# Reading a minibinder's interface with a fatty-acid binding protein

The target is a protein from Elasmobranchii, the sharks and rays, that contains a cytosolic fatty-acid binding domain. Its site spans a helical patch and neighbouring strands and loops, mixing nonpolar side chains with charged ones.

Target sequence: MVSVYQLSKMNFTGKYTFECDENYEQFMKALGVPDDAIERGKTLKFDTEIVQNGNEFTWSQIYPCHTTTNTFIVGQESEIETLNCDKVKVTVNQDGGKLLMNFPKYIHTATIEGGKLVENSVCDGITLKRFHKKTV

Starting binder, a helical design of 93 residues: MSVEEASRLAEEALPFLEEMAKAGKVDPEKSKKVLELLAKDPNVFLRLLSIIKERGGELAKKAMQVLKQVVKEAYESGDRSSAVSWYYWFFQQ

The predicted pose of the binder on its target:
């Protein structure tokens, strides 16, 4: 009985703006994204807003003209609406203070490190790492 | 591109999709117009998806399928522009 106490100590609640990433192009190529599409996708900027209440999360990705909002409960299967308005069933798990998600083509993790939201996505051994600065 | 401009272009594209949806077939000239509007900025495409989702209903479902078909036919006919490539990949997820 460890995870509940660690999860309650990790507080993801806040608003975050994208700061920088590592391996974006290499990761997208590993996913099979065409080169021309990779460049077009780079022009999309978004903020992240998270509201955490215990093990329940409301997680929004906010684009200028489009917002994707998902609610999930750690340990329970949830439907996650993707950017293309499709739905994927996923169970978000936690390991220590880290959230872990298995998507069809990649494994995704999220944690708070030094007050920043840090996300890793892994496909074929290629890790996209993204850092998001907390703004509230 | 401003939210207002992206919205205007998305609103301009939607009737072409709805016309094709009502007709039950993809039209080359309407398809070209839709793709030209969407190519201006990826935010136009995302805004169009939001508008279709907000409308709901049978016409909106058909309009979404028409959009997917327009992109698919362009890509399969050899269009490898960044826009068509991105939208094609986008719908394969």
């Amino acid at each position: 009985m460890v995870s509940v106490y660690q999860l309650s100590k990790m507080n993801f609640t806040g608003k975050y703006t994208f700061e920088c990433d590592e391996n974006y192009e290499q990761f997208m190529k590993a996913l099979g994204v065409p080169d021309d599409a990779i460049e077009r996708g780079k022009t999309l900027k978004f903020d992240t807003e998270i509201v955490q209440n215990g093990n329940e999360f409301t997680w929004s990705q906010i684009y200028p003209c489009h917002t994707t909002t998902n609610t999930f409960i750690v340990g329970q299967e949830s439907e996650i609406e993707t950017l293309n308005c499709d739905k994927v069933k996923v169970t978000v798990n936690q390991d220590g203070g880290k959230l872990l998600m298995n998507f069809p083509k990649y494994i995704h993790t999220a944690t708070i490190e030094g007050g920043k939201l840090v996300e890793n996505s892994v496909c074929d051994g290629i890790t996209l790492k993204r850092f998001h600065k907390k703004t509230v | 591109m401003s939210v207002e401009e992206a919205s205007r272009l998305a609103e301009e594209a939607l009737p072409f999709l709805e016309e094709m949806a009502k007709a039950g077939k993809v039209d080359p000239e309407k398809s070209k117009k839709v793709l030209e509007l969407l190519a201006k900025d990826p935010n136009v495409f995302l805004r169009l998806l939001s508008i279709i989702k907000e409308r709901g209903g049978e016409l909106a479902k058909k309009a979404m399928q028409v959009l997917k078909q327009v992109v698919k036919e362009a890509y399969e006919s050899g269009d490898r522009s960044s826009a068509v490539s991105w939208y094609y990949w986008f719908f394969q997820q």

The target's helical patch includes A37, R40 and G41, flanked by V33, P34 and L44. Nearby lie its segments Y63 to H66 and E81 to D86.

Every structure and outcome here reflects how a computer model sees the interface, and none was measured in a laboratory. Each trial alters the parent sequence, meaning the best binder so far, and is compared with it.

## Around the target's C65 and N84 loops

What does V3I/F90I do? The binder's V3 rests against target P64 and C65, while its F90 lies on L83 and N84 and makes a backbone hydrogen bond to N84. Predicted binding is about the same, so the parent sequence stays. I3 keeps both partners, I90 keeps only N84, and binder S50 gains a hydrogen bond to the target's C65 backbone. The ring at position 90 seems dispensable here.

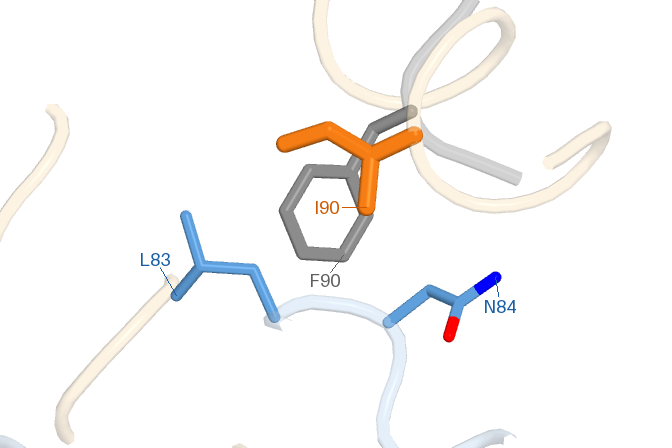
F90I beside target L83 and N84, with the old side chain gray, the new one orange and target residues blue. These views use one predicted model apiece and draw its polar contacts as dashes; the description keeps to bonds found in a majority of the models.

What about S7F, at a binder serine with no steady target contact? The prediction hardly moves, and the change is dropped. The new ring reaches target C65, so an added contact need not bring an advantage.

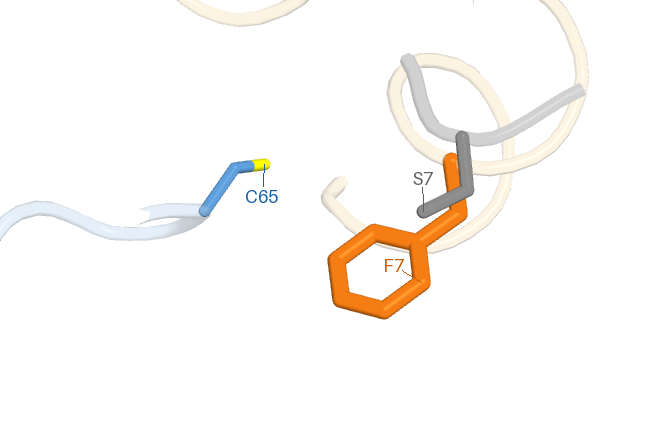
S7F beside target C65.

How does K53H/A83E fare? The binder's K53 forms a salt bridge with target E81, and its A83 sits against target R40. The variant is predicted to bind worse, and its placement is too uncertain to read contacts from. Histidine is shorter than lysine and mostly uncharged, so a lost salt bridge is plausible, as is crowding by the larger glutamate.

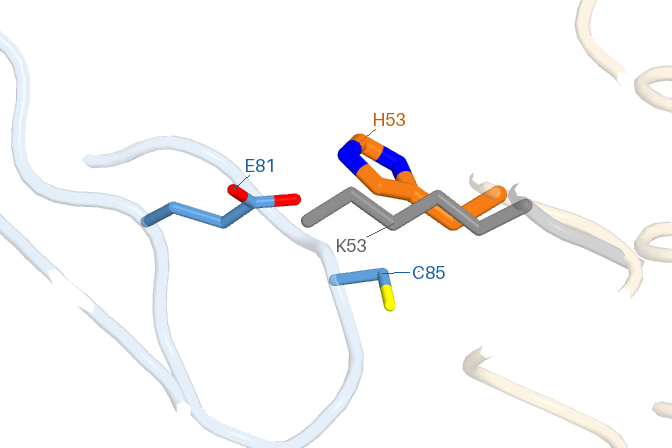
K53H with target E81 and C85.

What follows from V3A/S85E, given that binder V3 contacts target P64 and C65, and binder S85 grazes D36 and A37? Predicted binding is weaker, with no dependable arrangement of the complex. Alanine may cover the loop poorly, or the target's acidic D36 may repel the glutamate.

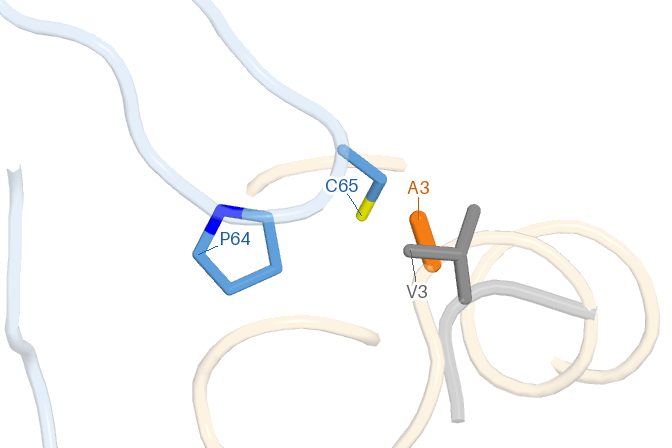
V3A beside target P64 and C65.

How is P42Y/R47V received? In the binder's third helix, P42 nestles against target R40 and L44, and R47 lies along target C65. Predicted binding is far weaker, and the binder cannot be placed reliably. Tyrosine may be too bulky for the proline's spot, and valine is a poor helix former, but the trial cannot separate these effects.

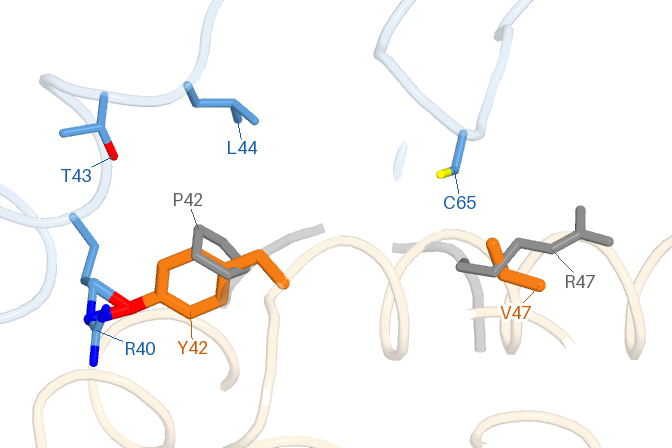
P42Y/R47V with target R40, T43, L44 and C65.

What happens with F90H/Q93N? Binder F90 covers target L83 and N84, while the terminal Q93 only brushes target N84, D86 and K105. The result is roughly level with the parent sequence, which is retained. H90 keeps just the backbone hydrogen bond to N84, N93 hydrogen-bonds to K105, and binder W89 reaches target L31. These differences may cancel or simply matter little.

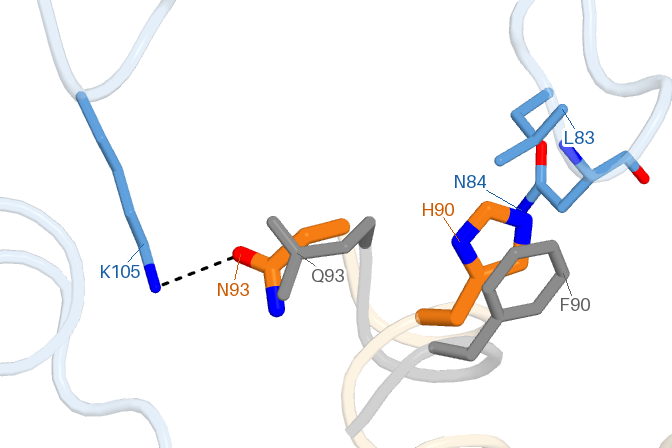
F90H/Q93N with target L83, N84 and K105.

## The middle of the interface and its flanks

What does L46F do, at a binder leucine seated among target L44, Y63, H66 and L83? It is predicted to bind worse. No trustworthy placement emerges, but a rigid ring probably fits this hollow less easily than leucine does.

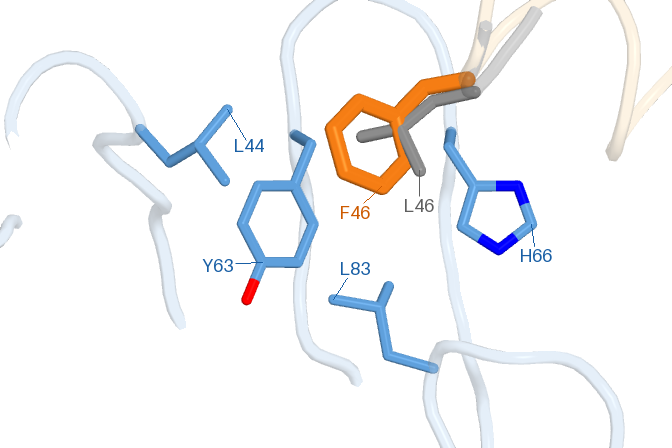
L46F among target L44, Y63, H66 and L83.

And L46F/S82F, which replaces that same leucine along with a binder serine lying against target D36? Predicted binding is comparable to that of the parent sequence, and neither change is kept. The binder shifts: F46 meets target Y63, C65 and H66, and F82 meets target R40. Binder L49, K53 and K68 gain contacts, while its V3 leaves the target loop and its L38 loses a hydrogen bond to R40. S82F thus appears to offset L46F, perhaps by supporting a position with room for the ring.

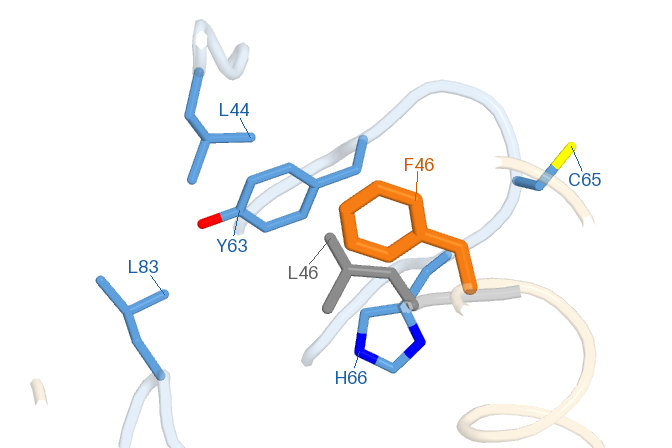
L46F with target L44, Y63, C65, H66 and L83.

Where does K68Y/S85T lead? Binder K68 makes only glancing contact with target D86, as binder S85 does with D36 and A37. Predicted binding is weaker, and the geometry is unresolved. Removing a positive charge near D86 could contribute, as could putting a branched threonine in a helix.

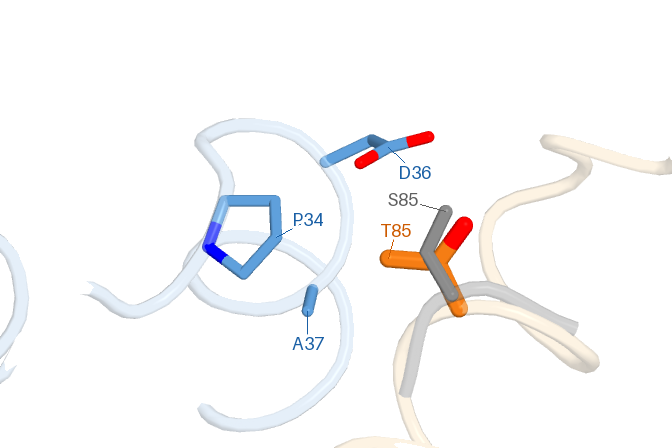
S85T near target P34, D36 and A37.

What comes of K40I/D41E, at two binder residues that skim target R40? Predicted binding is essentially unchanged, and the parent sequence stands. I40 has no lasting target contact and E41 remains marginal, suggesting that neither contributes much. Binder V3 loses target P64, and binder S50 trades its hydrogen bond to target H66 for simple contact.

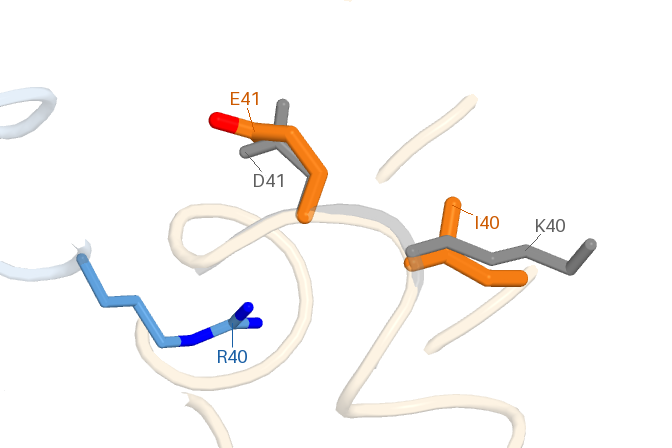
K40I/D41E near target R40.

How does R47A/Y87M turn out, when binder R47 lies along target C65 and binder Y87 hydrogen-bonds to target R40? It is predicted to bind better, and both changes enter the parent sequence. A47 still touches C65, whereas M87 has no regular target partner. Target H66 loses its contact with binder L46 and now touches binder S50 without a hydrogen bond. These contacts do not explain the gain. Alanine's preference for helices might help, but neither change can be credited alone.

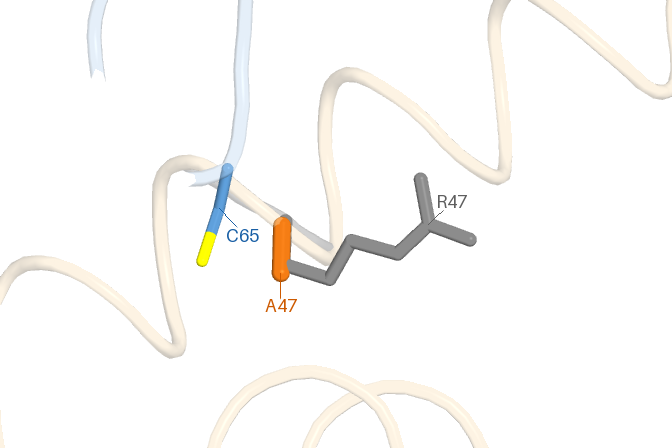
R47A beside target C65.

## The binder's last helix and its neighbours

What does V3T/F90Y do to this new parent sequence? It puts hydroxyl groups where binder V3 meets target P64 and C65 and where binder F90 meets L83 and N84. Predicted binding is much weaker. T3 retains only C65, while Y90 stays against L83 and N84 and hydrogen-bonds to their backbone. Polar groups pay a price for leaving water, which may go unrecovered at either position.

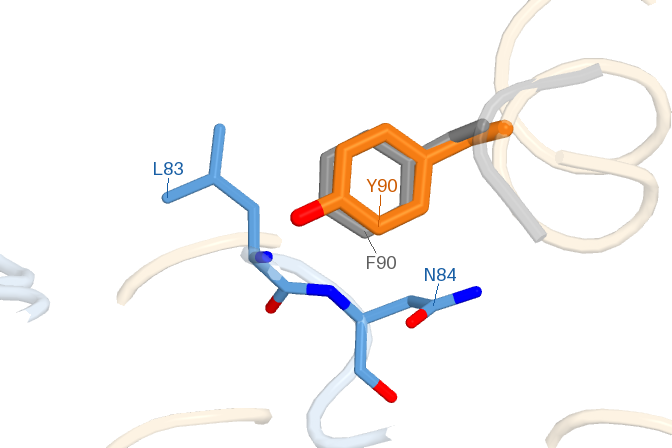
F90Y beside target L83 and N84.

What if F90E alone replaces that ring on target L83 and N84 with an acid? Predicted binding is stronger, and the change is carried forward. E90 keeps the backbone hydrogen bond to N84 but gives up the ring's packing, and binder S82 gains contact with target R40. As the isoleucine and histidine variants suggested, phenylalanine is not required. Glutamate may suit a partly exposed edge, though the contacts leave the reason open.

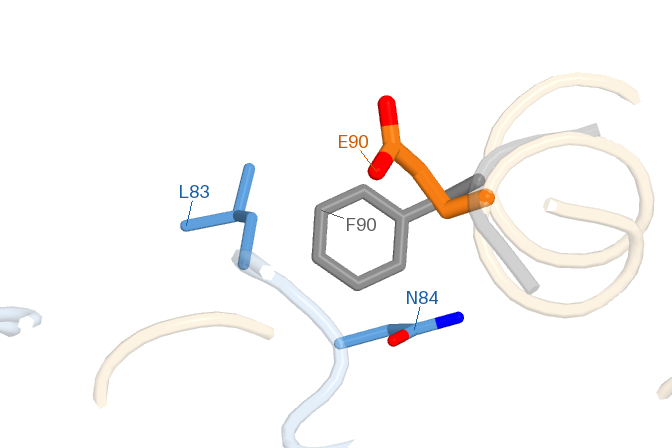
F90E beside target L83 and N84.

How about P42D/W86F? Binder P42 touches target R40 and L44, and binder W86 spreads across A37, R40, G41 and L44. This variant is predicted to bind far worse. D42 forms a salt bridge with R40, binder S82 hydrogen-bonds to it, and F86 keeps the tryptophan's partners. However, target L44 loses binder positions 42 and 46, and R40 loses binder A83 and the backbone bond from L38. The new polar links apparently cannot make up for poorer packing, whichever change causes it.

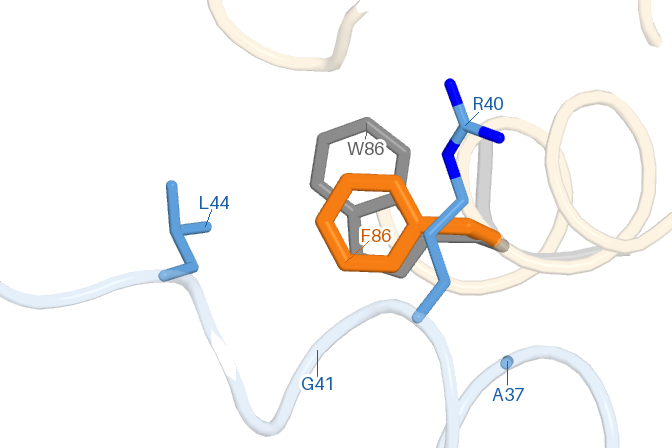
W86F against target A37, R40, G41 and L44.

What is the effect of L38M/L49W? Binder L38 makes a backbone hydrogen bond to target R40, and binder L49 lightly touches H66, L83, N84 and C85. Much weaker binding is predicted. M38 preserves the bond, and W49 presses on H66 and C85 and hydrogen-bonds to the L83 backbone. Meanwhile binder W86 loses target G41, hinting that added bulk disturbs the fit elsewhere.

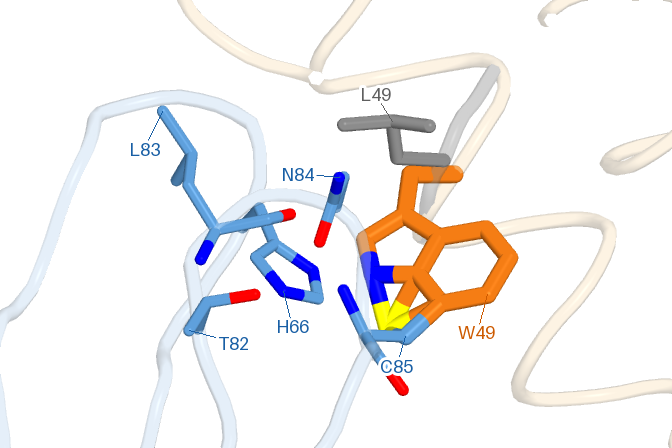
L49W with target H66, T82, L83, N84 and C85.

What happens when W89L replaces the binder tryptophan lying over target G32, V33 and P34? Predicted binding is far weaker. L89 still meets V33 and P34 but misses G32, and binder S82 and W86 lose target R40 and G41, respectively. The broad ring probably both covers this loop and steadies the helix that carries it.

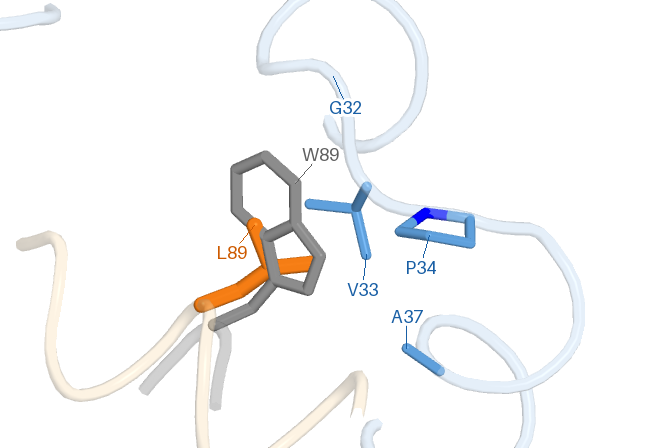
W89L with target G32, V33, P34 and A37.

How does L38K/F91D compare? Binder L38 bonds through its backbone to target R40, and binder F91 leans on target N84. The pair is predicted to bind much worse, leaving no reliable view of the interface. Lysine could be repelled by R40, while aspartate removes a ring and brings negative charge toward the target's acidic E81 to D86 segment.

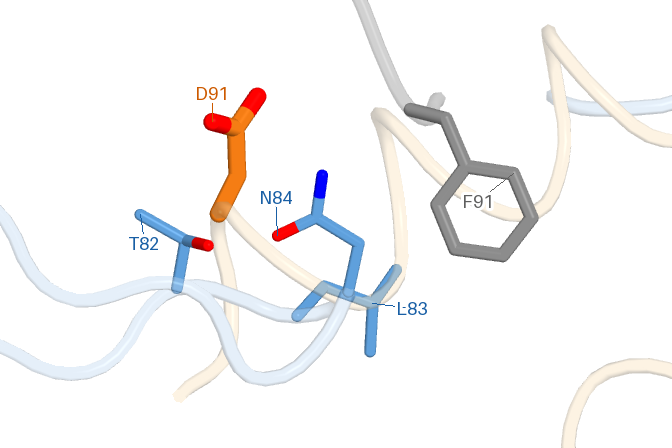
F91D, with the variant laid onto the earlier design's pose, near target T82, L83 and N84.

What does S7F/F91Y bring, where binder S7 has no consistent partner and binder F91 rests on target N84? Predicted binding is stronger, and both changes are kept. F7 reaches target C65, Y91 stays on N84, and binder L49 gains contact with target C85. Tyrosine may suit the polar asparagine while preserving a flat surface. S7F alone made no clear difference, but on an earlier parent sequence, so the credit cannot be assigned.

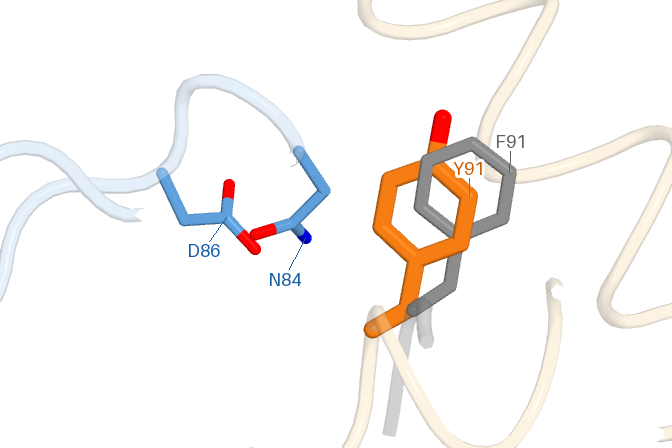
F91Y beside target N84 and D86.

## The whole interface

The best design overall carries S7F/R47A/Y87M/F90E/F91Y. It is predicted to bind far better than the starting binder, and its interface is modelled with confidence.

Its sequence: MSVEEAFRLAEEALPFLEEMAKAGKVDPEKSKKVLELLAKDPNVFLALLSIIKERGGELAKKAMQVLKQVVKEAYESGDRSSAVSWMYWEYQQ

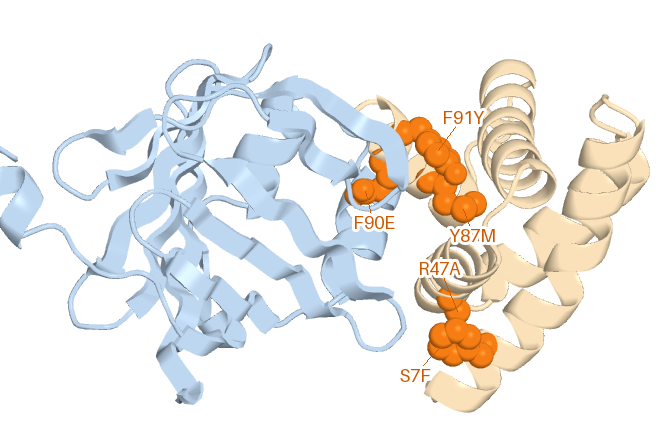
The whole final complex, with the target pale blue, the binder pale orange and side chains that differ from the start as orange spheres.

The predictions favor broad aromatic side chains over the target's helical patch and adjoining loop. The clearest case is binder W89 on G32, V33 and P34, with less direct support for binder W86 across A37, R40, G41 and L44. In the middle they favor compact binder residues: P42, a leucine at 46 and, on paired evidence, an alanine at 47 with methionine at 87. Nonpolar binder V3 and F7 cover the target's C65 loop.

Around these, the favored design has backbone hydrogen bonds from binder L38 and A39 to target R40, and salt bridges from binder K53 and K68 to target E81 and D86. Beside target N84, it has a ring at position 91 and a glutamate at 90.

The predictions discourage replacing binder W89 with leucine, or L46 with phenylalanine on its own. More tentatively, because the changes came in pairs, they discourage replacing binder P42, K53 or S85, adding bulk at 49, making position 3 smaller or polar, and placing charge at 38 or 91. Preserving the existing fit appears to count for more than adding hydrogen bonds.